Designing a nanobody against a RelE/ParE family toxin

The target is a RelE/ParE family toxin from a type II toxin-antitoxin system of the Haloferacales, and the sequence used may be a single domain of the protein.

Target sequence: MSVARLKETLESLSKTVFEKQFRLDYQDLEDKVQEAVAEAIEELATEYLTEPWNHPQVKYIPDQGEIWRLKIGNQGKDIDHRIFFDINDEGLVFLTVEHRDHAYQS

Starting nanobody: QVQLQESGGGLVQAGGSLRLSCAKSGRTSSILATGWFRQAPGKEREFVAAISRIRGSTNYADSVKGRFTILRDKGMNTAYLQMNSLEPEDTAVYYCAAGLLYELTGSEVDFWGQGTQVTVSS

A model of the two together, with the target as the first chain:
């Protein structure tokens, strides 16, 4: 899914913000990953908006400054990515997305 | 929106150490990189060190590698620059910087602190 298509898909969502790094990361994803990311964000932002922590793939990351992680895909698969976001009065603020192998490096 | 407050600067003899602190406040949730730049009199502001959120990766200017260490607290509200083995050429105003991108270059710095003077006497 292109940046333009992501924008179209998500313009109908209330209370979502896509920060600059997320937009750059999303652009560089393969099409099937972009589609999975867009679908996961739509689910989070519609079905779980008021209580995102109830989503089974969401986890709080305490050592990273009040940040949340939405996992998509499965270990060892083509789609095995992490979406990092914050929750505040603007709603869901998407910060970055990257493949599992590049996240959480010490 | 985001305010950066440096502290810990001062006068130190060559070979000495200082620790700079940068406290972040305001709308900090979107910050992905925090770092330090410095500017000596008559010179351009230059990159010193940066640390990324999430990945925790660090990056240093060649001139400070092995002598300076960038650190953060767990909440990423405070970043530190530990400066050891200081040399007279380290004399500069040190600025805290924060960015909305992982890459913290001069043109990609979104927020600057006011600066703190570090003076290294021979």
């Amino acid at each position: 899914m292109s940046v333009a298509r992501l924008k179209e898909t998500l313009e109908s969502l209330s209370k979502t913000v896509f920060e600059k790094q997320f937009r750059l990361d999303y652009q560089d994803l393969e099409d099937k990953v972009q589609e999975a990311v867009a679908e996961a964000i739509e689910e989070l932002a519609t079905e779980y908006l008021t209580e995102p922590w109830n989503h089974p793939q969401v986890k709080y990351i305490p050592d990273q400054g009040e940040i949340w992680r939405l996992k998509i895909g499965n270990q060892g698969k083509d789609i095995d990515h992490r979406i990092f976001f914050d929750i505040n009065d603007e709603g869901l603020v998407f910060l970055t997305v990257e493949h599992r192998d590049h996240a959480y490096q010490s | 929106q985001v305010q950066l407050q440096e502290s810990g600067g001062g006068l130190v003899q060559a070979g000495g150490s200082l620790r700079l602190s940068c406290a972040k406040s305001g709308r900090t949730s979107s910050i992905l990189a925090t770092g330090w730049f410095r500017q000596a009199p008559g010179k351009e502001r230059e990159f010193v060190a940066a640390i990324s959120r999430i990945r925790g990766s660090t990056n240093y200017a060649d001139s400070v590698k092995g002598r300076f260490t960038i650190l953060r607290d767990k909440g990423m509200n405070t970043a530190y620059l530990q400066m050891n083995s200081l040399e007279p050429e380290d004399t500069a105003v040190y600025y805290c910087a924060a960015g909305l991108l992982y890459e913290l270059t001069g043109s990609e710095v979104d927020f600057w602190g006011q600066g703190t003077q570090v003076t290294v006497s021979s």

The site spans helix residues such as K20, Q21 and D25, strand residues such as I67, F84, D86, L95, T96 and E98, and loop residues including E19 and D63 to E66. It mixes acidic and polar groups with hydrophobic side chains. Numbering is sequential along each chain and follows no antibody scheme. All structures and binding effects here are computed from modelled interfaces, not measured.

Each round mutates the running best, at first the starting nanobody, and is compared with it. Mutations are always in the binder.

Round 1 tries L100V in CDR3, which is predicted to be tolerated. Leucine only grazes target Q21, and the shorter valine does the same, so there seems to be little packing to lose. Binder D110 drops its salt bridge to target K20 without evident cost. With no gain, the mutation is not kept.

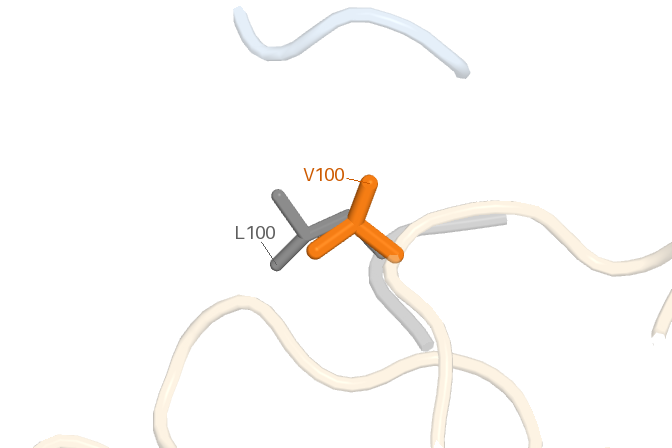
L100V, with no target residue near enough to draw; in the close-ups the old side chain is gray, the new one orange and target residues blue. Each close-up shows one of several predicted models, with close polar atoms joined by dashes; the text follows the consensus of the predictions, so the two can differ.

In round 2, S30W in CDR1 is predicted to be severely damaging. The serine hydrogen-bonds to target E19 and packs against it. With tryptophan the model finds no reliable placement, so the new contacts cannot be read. A bulky ring plausibly does not fit where a small hydroxyl meets the carboxylate.

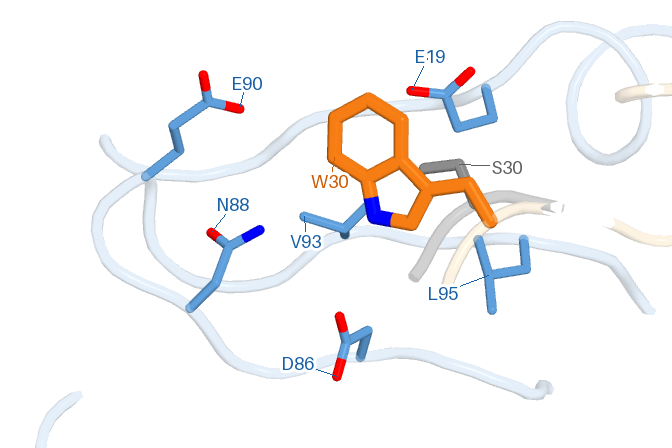
S30W with target E19, D86, N88, E90, V93 and L95.

Round 3 makes R55P in CDR2, and the modelled interaction gets much weaker. Arginine's salt bridge to target E98 gives way to proline packing against target Q64. Binder R53 gains a salt bridge to target D86, but binder S29 and S30 lose their hydrogen bonds to target D86 and E19. The lost charge pair probably helps hold the binder in position.

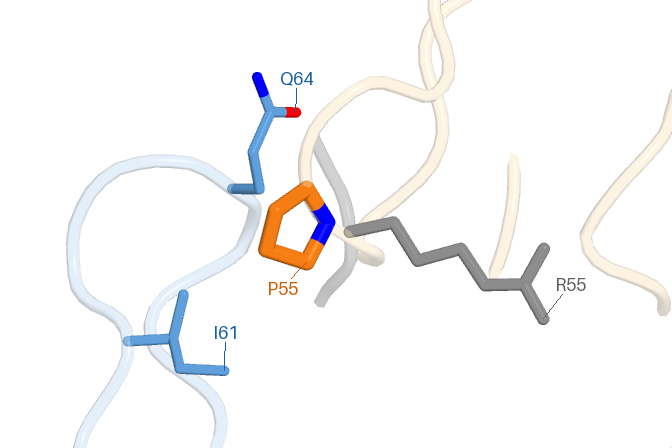
R55P near target I61 and Q64, with the old binder laid onto the new pose.

Y102S in CDR3, the mutation of round 4, is expected to hurt. Serine keeps the backbone hydrogen bond to target Q21 but lacks the ring's packing against target Q21 and T96. Several polar contacts elsewhere also go. The backbone bond alone appears insufficient without a side chain that reaches across this surface.

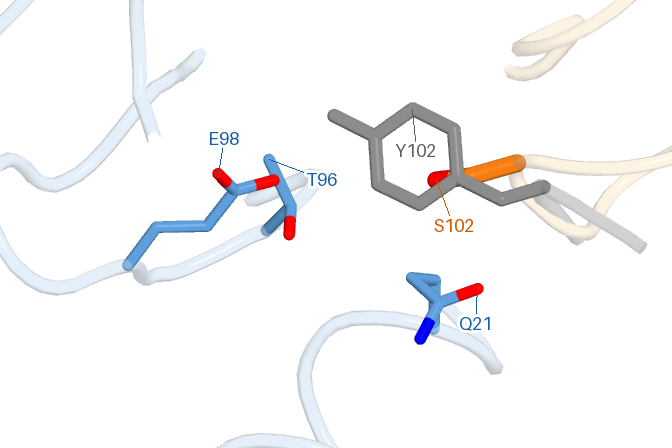
Y102S with target Q21, T96 and E98.

In round 5, R27S in CDR1 is predicted to diminish binding. Arginine forms a salt bridge with target E90, whereas the short, neutral serine makes no lasting contact. New packing by binder L32 and I54 apparently does not make up for this or for the hydrogen bonds that binder S29 and R53 lose.

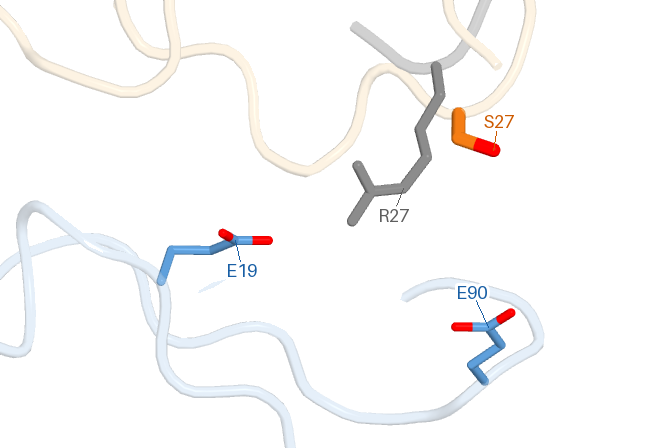
R27S with target E19 and E90.

Round 6 brings L32V in CDR1, and the modelled interaction weakens. Leucine rests against target Q21, while valine rests against target L95 instead, and binder I54 loses its packing on target I67. A hydrophobic partner sounds like a good trade, but the shorter side chain may seat the neighbouring loops less well.

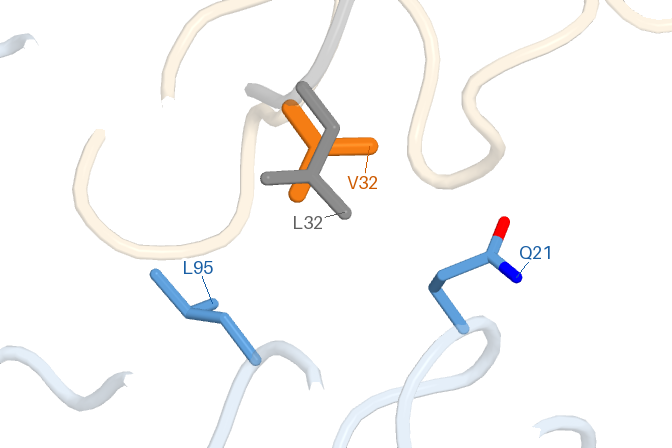
L32V with target Q21 and L95.

For round 7, I54T in CDR2 is predicted to be damaging. Both residues hydrogen-bond through their backbone to target Q64, but only isoleucine packs against target I67 and F84. Threonine has the same branching but is smaller and polar, which likely makes it a poor match for this hydrophobic patch.

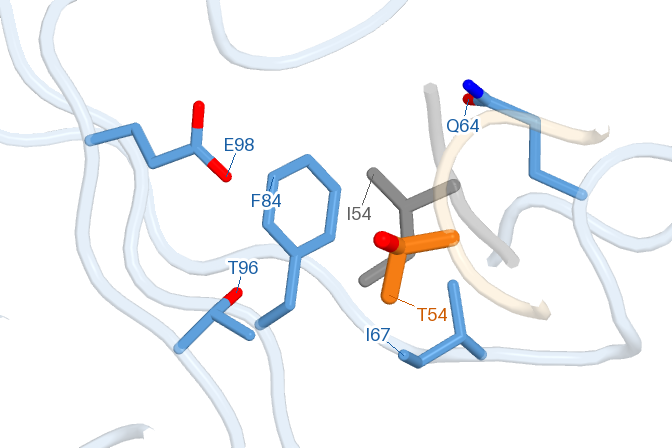
I54T with target Q64, I67, F84, T96 and E98.

R53V in CDR2, tested in round 8, is expected to hurt binding. Arginine hydrogen-bonds to the backbone of target Q64 and G65. Valine has no side-chain donor and merely brushes Q64. A new backbone hydrogen bond between binder I54 and target Y104 does not seem to compensate.

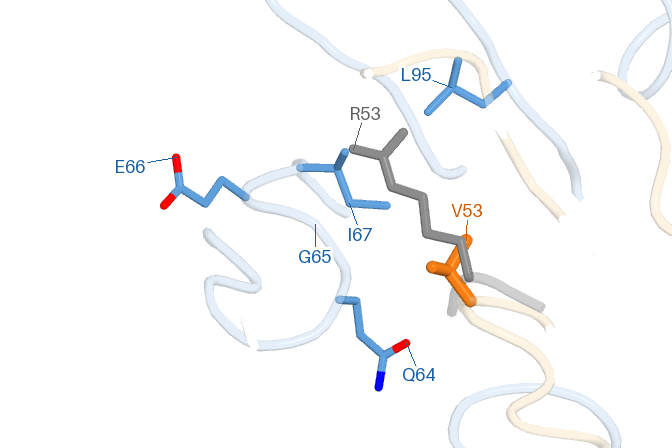
R53V with target Q64, G65, E66, I67 and L95.

Round 9 tries R53M, which is predicted to diminish binding. Methionine is long and flexible like arginine, yet it hardly meets target Q64 and makes neither of arginine's bonds to the loop. Binder I54 also loses its hydrogen bond to Q64, although binder K74 gains a salt bridge to target D63. Length alone does not appear to be enough.

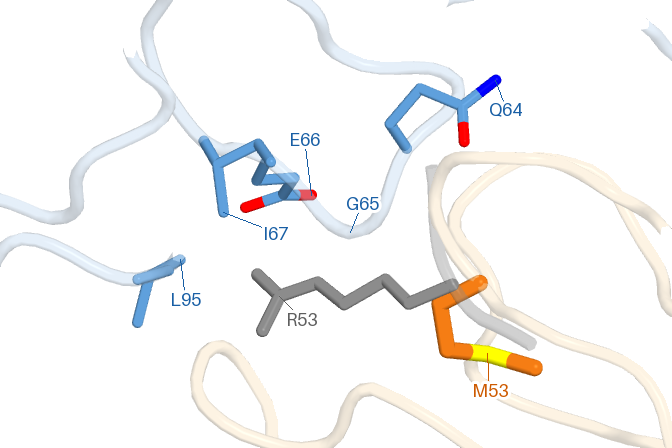
R53M with target Q64, G65, E66, I67 and L95.

With R27K in round 10, the modelled interaction gets weaker. Lysine keeps the salt bridge to target E90 and adds one to target D89, while binder R53 loses its bond to the target Q64 backbone, as it does with R27S. These contacts do not clearly explain the result, but positive charge at position 27 is evidently not the whole story.

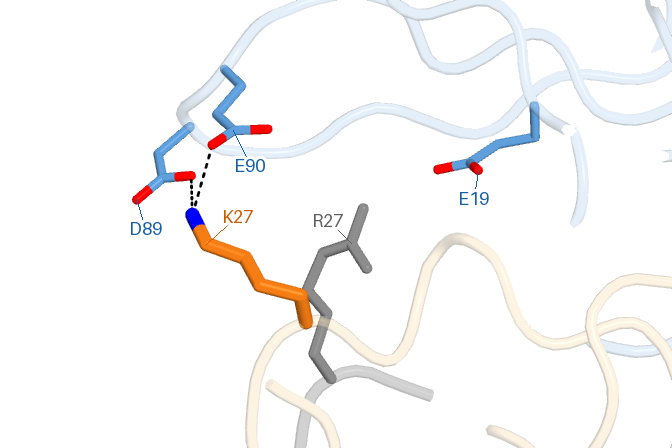
R27K with target E19, D89 and E90.

In round 11, R53Y is predicted to be damaging. Tyrosine has a hydroxyl to offer, but it only skims target Q64 and does not replace arginine's hydrogen bonds. Its rigid ring may be unable to aim that donor at the loop. The running best is still the starting nanobody.

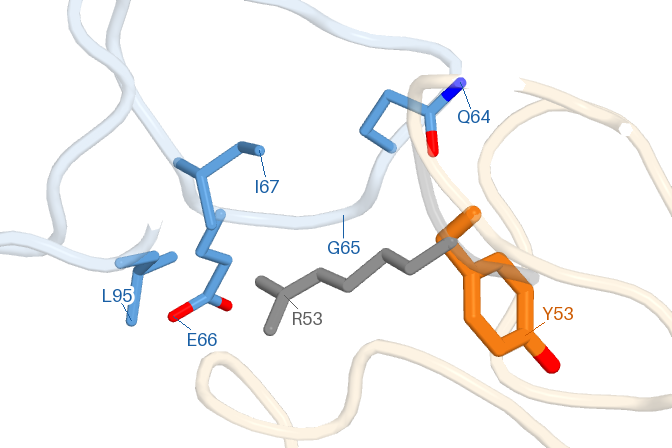
R53Y with target Q64, G65, E66, I67 and L95.

Round 12 makes G56D in CDR2, which is predicted to boost binding. Glycine has no persistent contact with the target, while aspartate hydrogen-bonds to target Q64. A carboxylate is a natural acceptor for a glutamine amide, and the gain probably comes from putting an unused position to work. G56D is carried forward in the new running best.

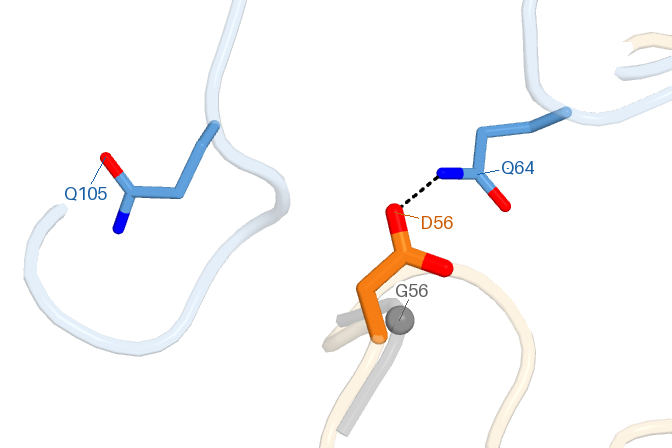
G56D with target Q64 and Q105.

In round 13, S29F in CDR1 is expected to hurt badly. Serine hydrogen-bonds to target D86, and the phenylalanine variant has no trustworthy pose from which to read contacts. A rigid, nonpolar ring is plausibly a poor neighbour for a carboxylate that needs a polar partner.

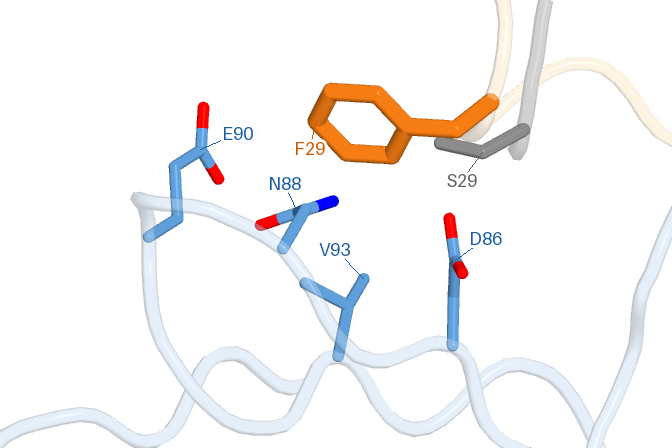
S29F with target D86, N88, E90 and V93.

Round 14 tests R53N, and the modelled interaction gets weaker. Asparagine preserves the hydrogen bond to the target Q64 backbone and also packs against that residue, so lost bonding does not explain this outcome. Taken with valine, methionine and tyrosine, it suggests that arginine's combination of reach, donors and positive charge matters beside this acidic surface.

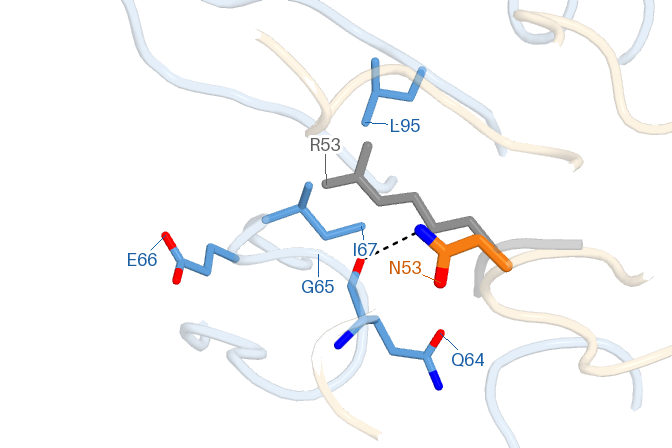
R53N with target Q64, G65, E66, I67 and L95.

L100T, in round 15, is predicted to be tolerated. Leucine's glancing contact with target Q21 becomes an equally light one with target K20 and Q21, and binder K74 picks up packing on target D63. Since valine and threonine are both neutral in effect, this position seems to contribute little. The running best keeps leucine.

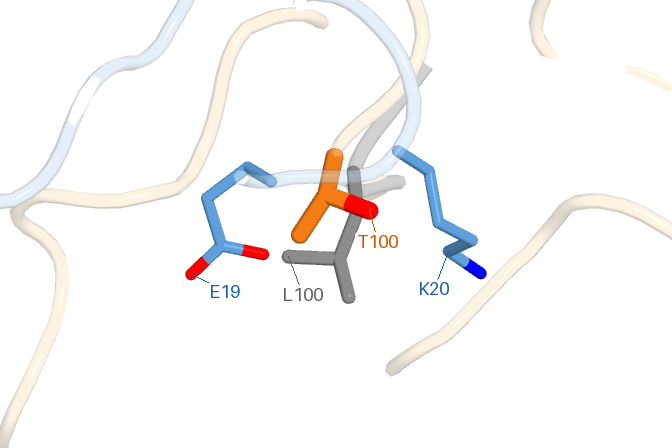
L100T with target E19 and K20.

In round 16, R55N is predicted to diminish binding sharply. The salt bridge to target E98 is replaced by a hydrogen bond to the backbone of target Q105. Binder R53 and I54 lose their bonds to target Q64, and I54 comes off target I67. Asparagine and proline both remove the charge pair and both alter the pose, supporting the idea that R55 is an anchor.

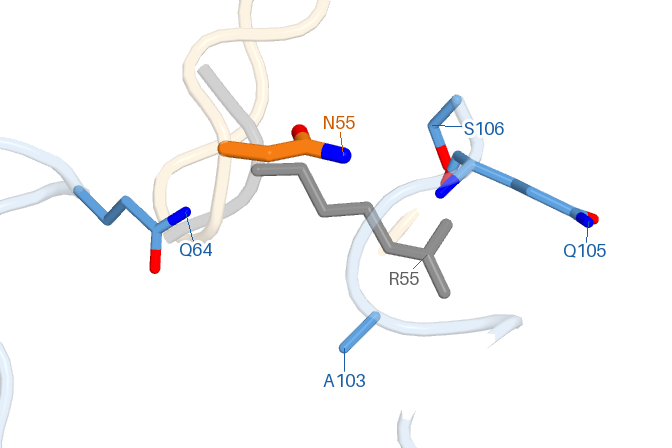
R55N near target Q64, A103, Q105 and S106, with the old binder laid onto the new pose.

Round 17 introduces S29K, which is predicted to be tolerated. In place of serine's hydrogen bond, lysine forms a salt bridge with target D86, bonds to the target E66 backbone and packs against target G65 and D86. Set beside phenylalanine, this suggests that a larger residue is acceptable if it is flexible and can pair with the acid. The extra contacts bring no net gain, and serine stays.

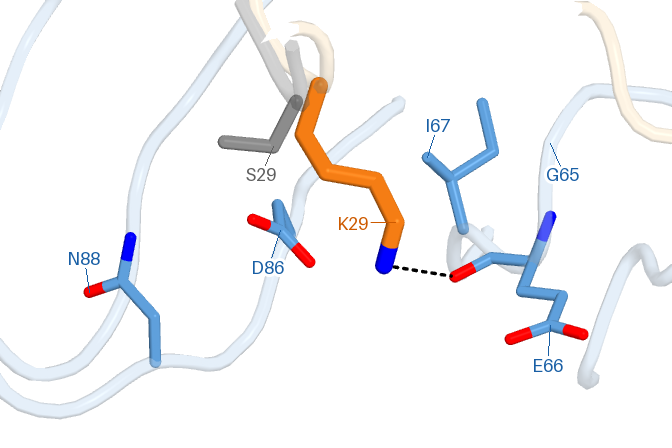
S29K with target G65, E66, I67, D86 and N88.

In round 18, Y102R is predicted to be advantageous. In the running best, tyrosine packs against target Q21 and T96 and hydrogen-bonds to target E98. Arginine retains the Q21 packing and backbone bond, hydrogen-bonds to T96, and forms salt bridges with target D25 and E98. Binder R55 also gains a bond to the target H102 backbone. Arginine seems to supply the reach that serine lacks, along with a charge suited to the nearby acids. The mutation is kept.

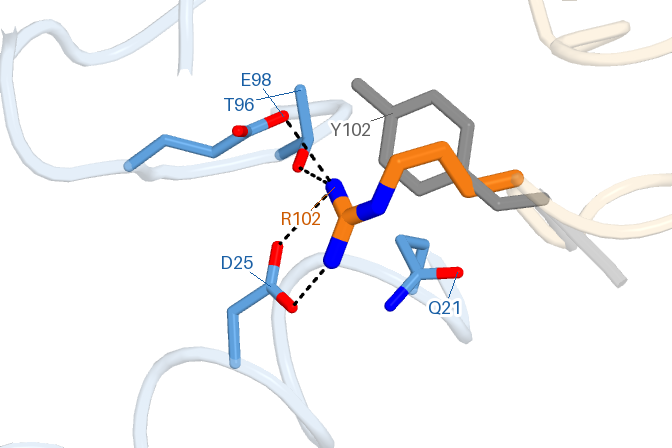
Y102R with target Q21, D25, T96 and E98.

The overall best design is G56D/Y102R. It is predicted to bind better than the starting nanobody, and its modelled interface is moderately confident.

Final sequence: QVQLQESGGGLVQAGGSLRLSCAKSGRTSSILATGWFRQAPGKEREFVAAISRIRDSTNYADSVKGRFTILRDKGMNTAYLQMNSLEPEDTAVYYCAAGLLRELTGSEVDFWGQGTQVTVSS

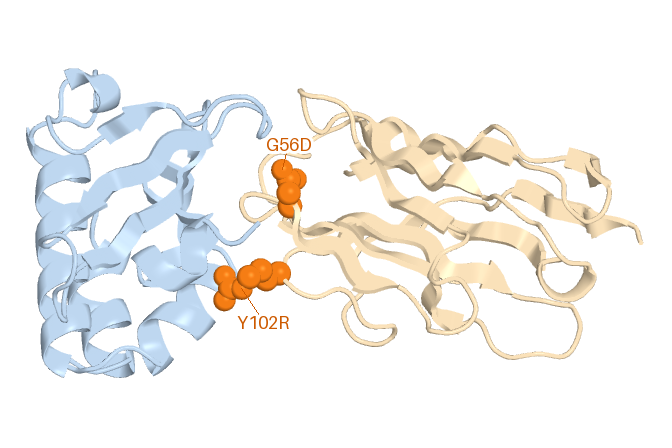
The whole final complex, with the target pale blue, the binder pale orange and the side chains changed by G56D/Y102R as orange spheres.

For this target, the predictions favor long, positively charged side chains facing the acidic part of the site: binder R55 against target E98, and binder R102 between target D25 and E98. They favor engaging the target loop around Q64 with arginine at binder position 53 and aspartate at 56. On the hydrophobic side, they favor isoleucine at binder position 54 against target I67 and F84, and leucine at 32 against target Q21 and L95.

In CDR1, the predictions favor serine at position 30 for target E19, and serine or lysine at 29 for target D86. Arginine is preferred at 27, although its salt bridge is not among the final contacts. Position 100 accepts valine or threonine without benefit. The changes to avoid, as modelled, are aromatic rings at 29 or 30, loss of the charge at 55, replacement of R53, and smaller side chains at 32, 54 or 102.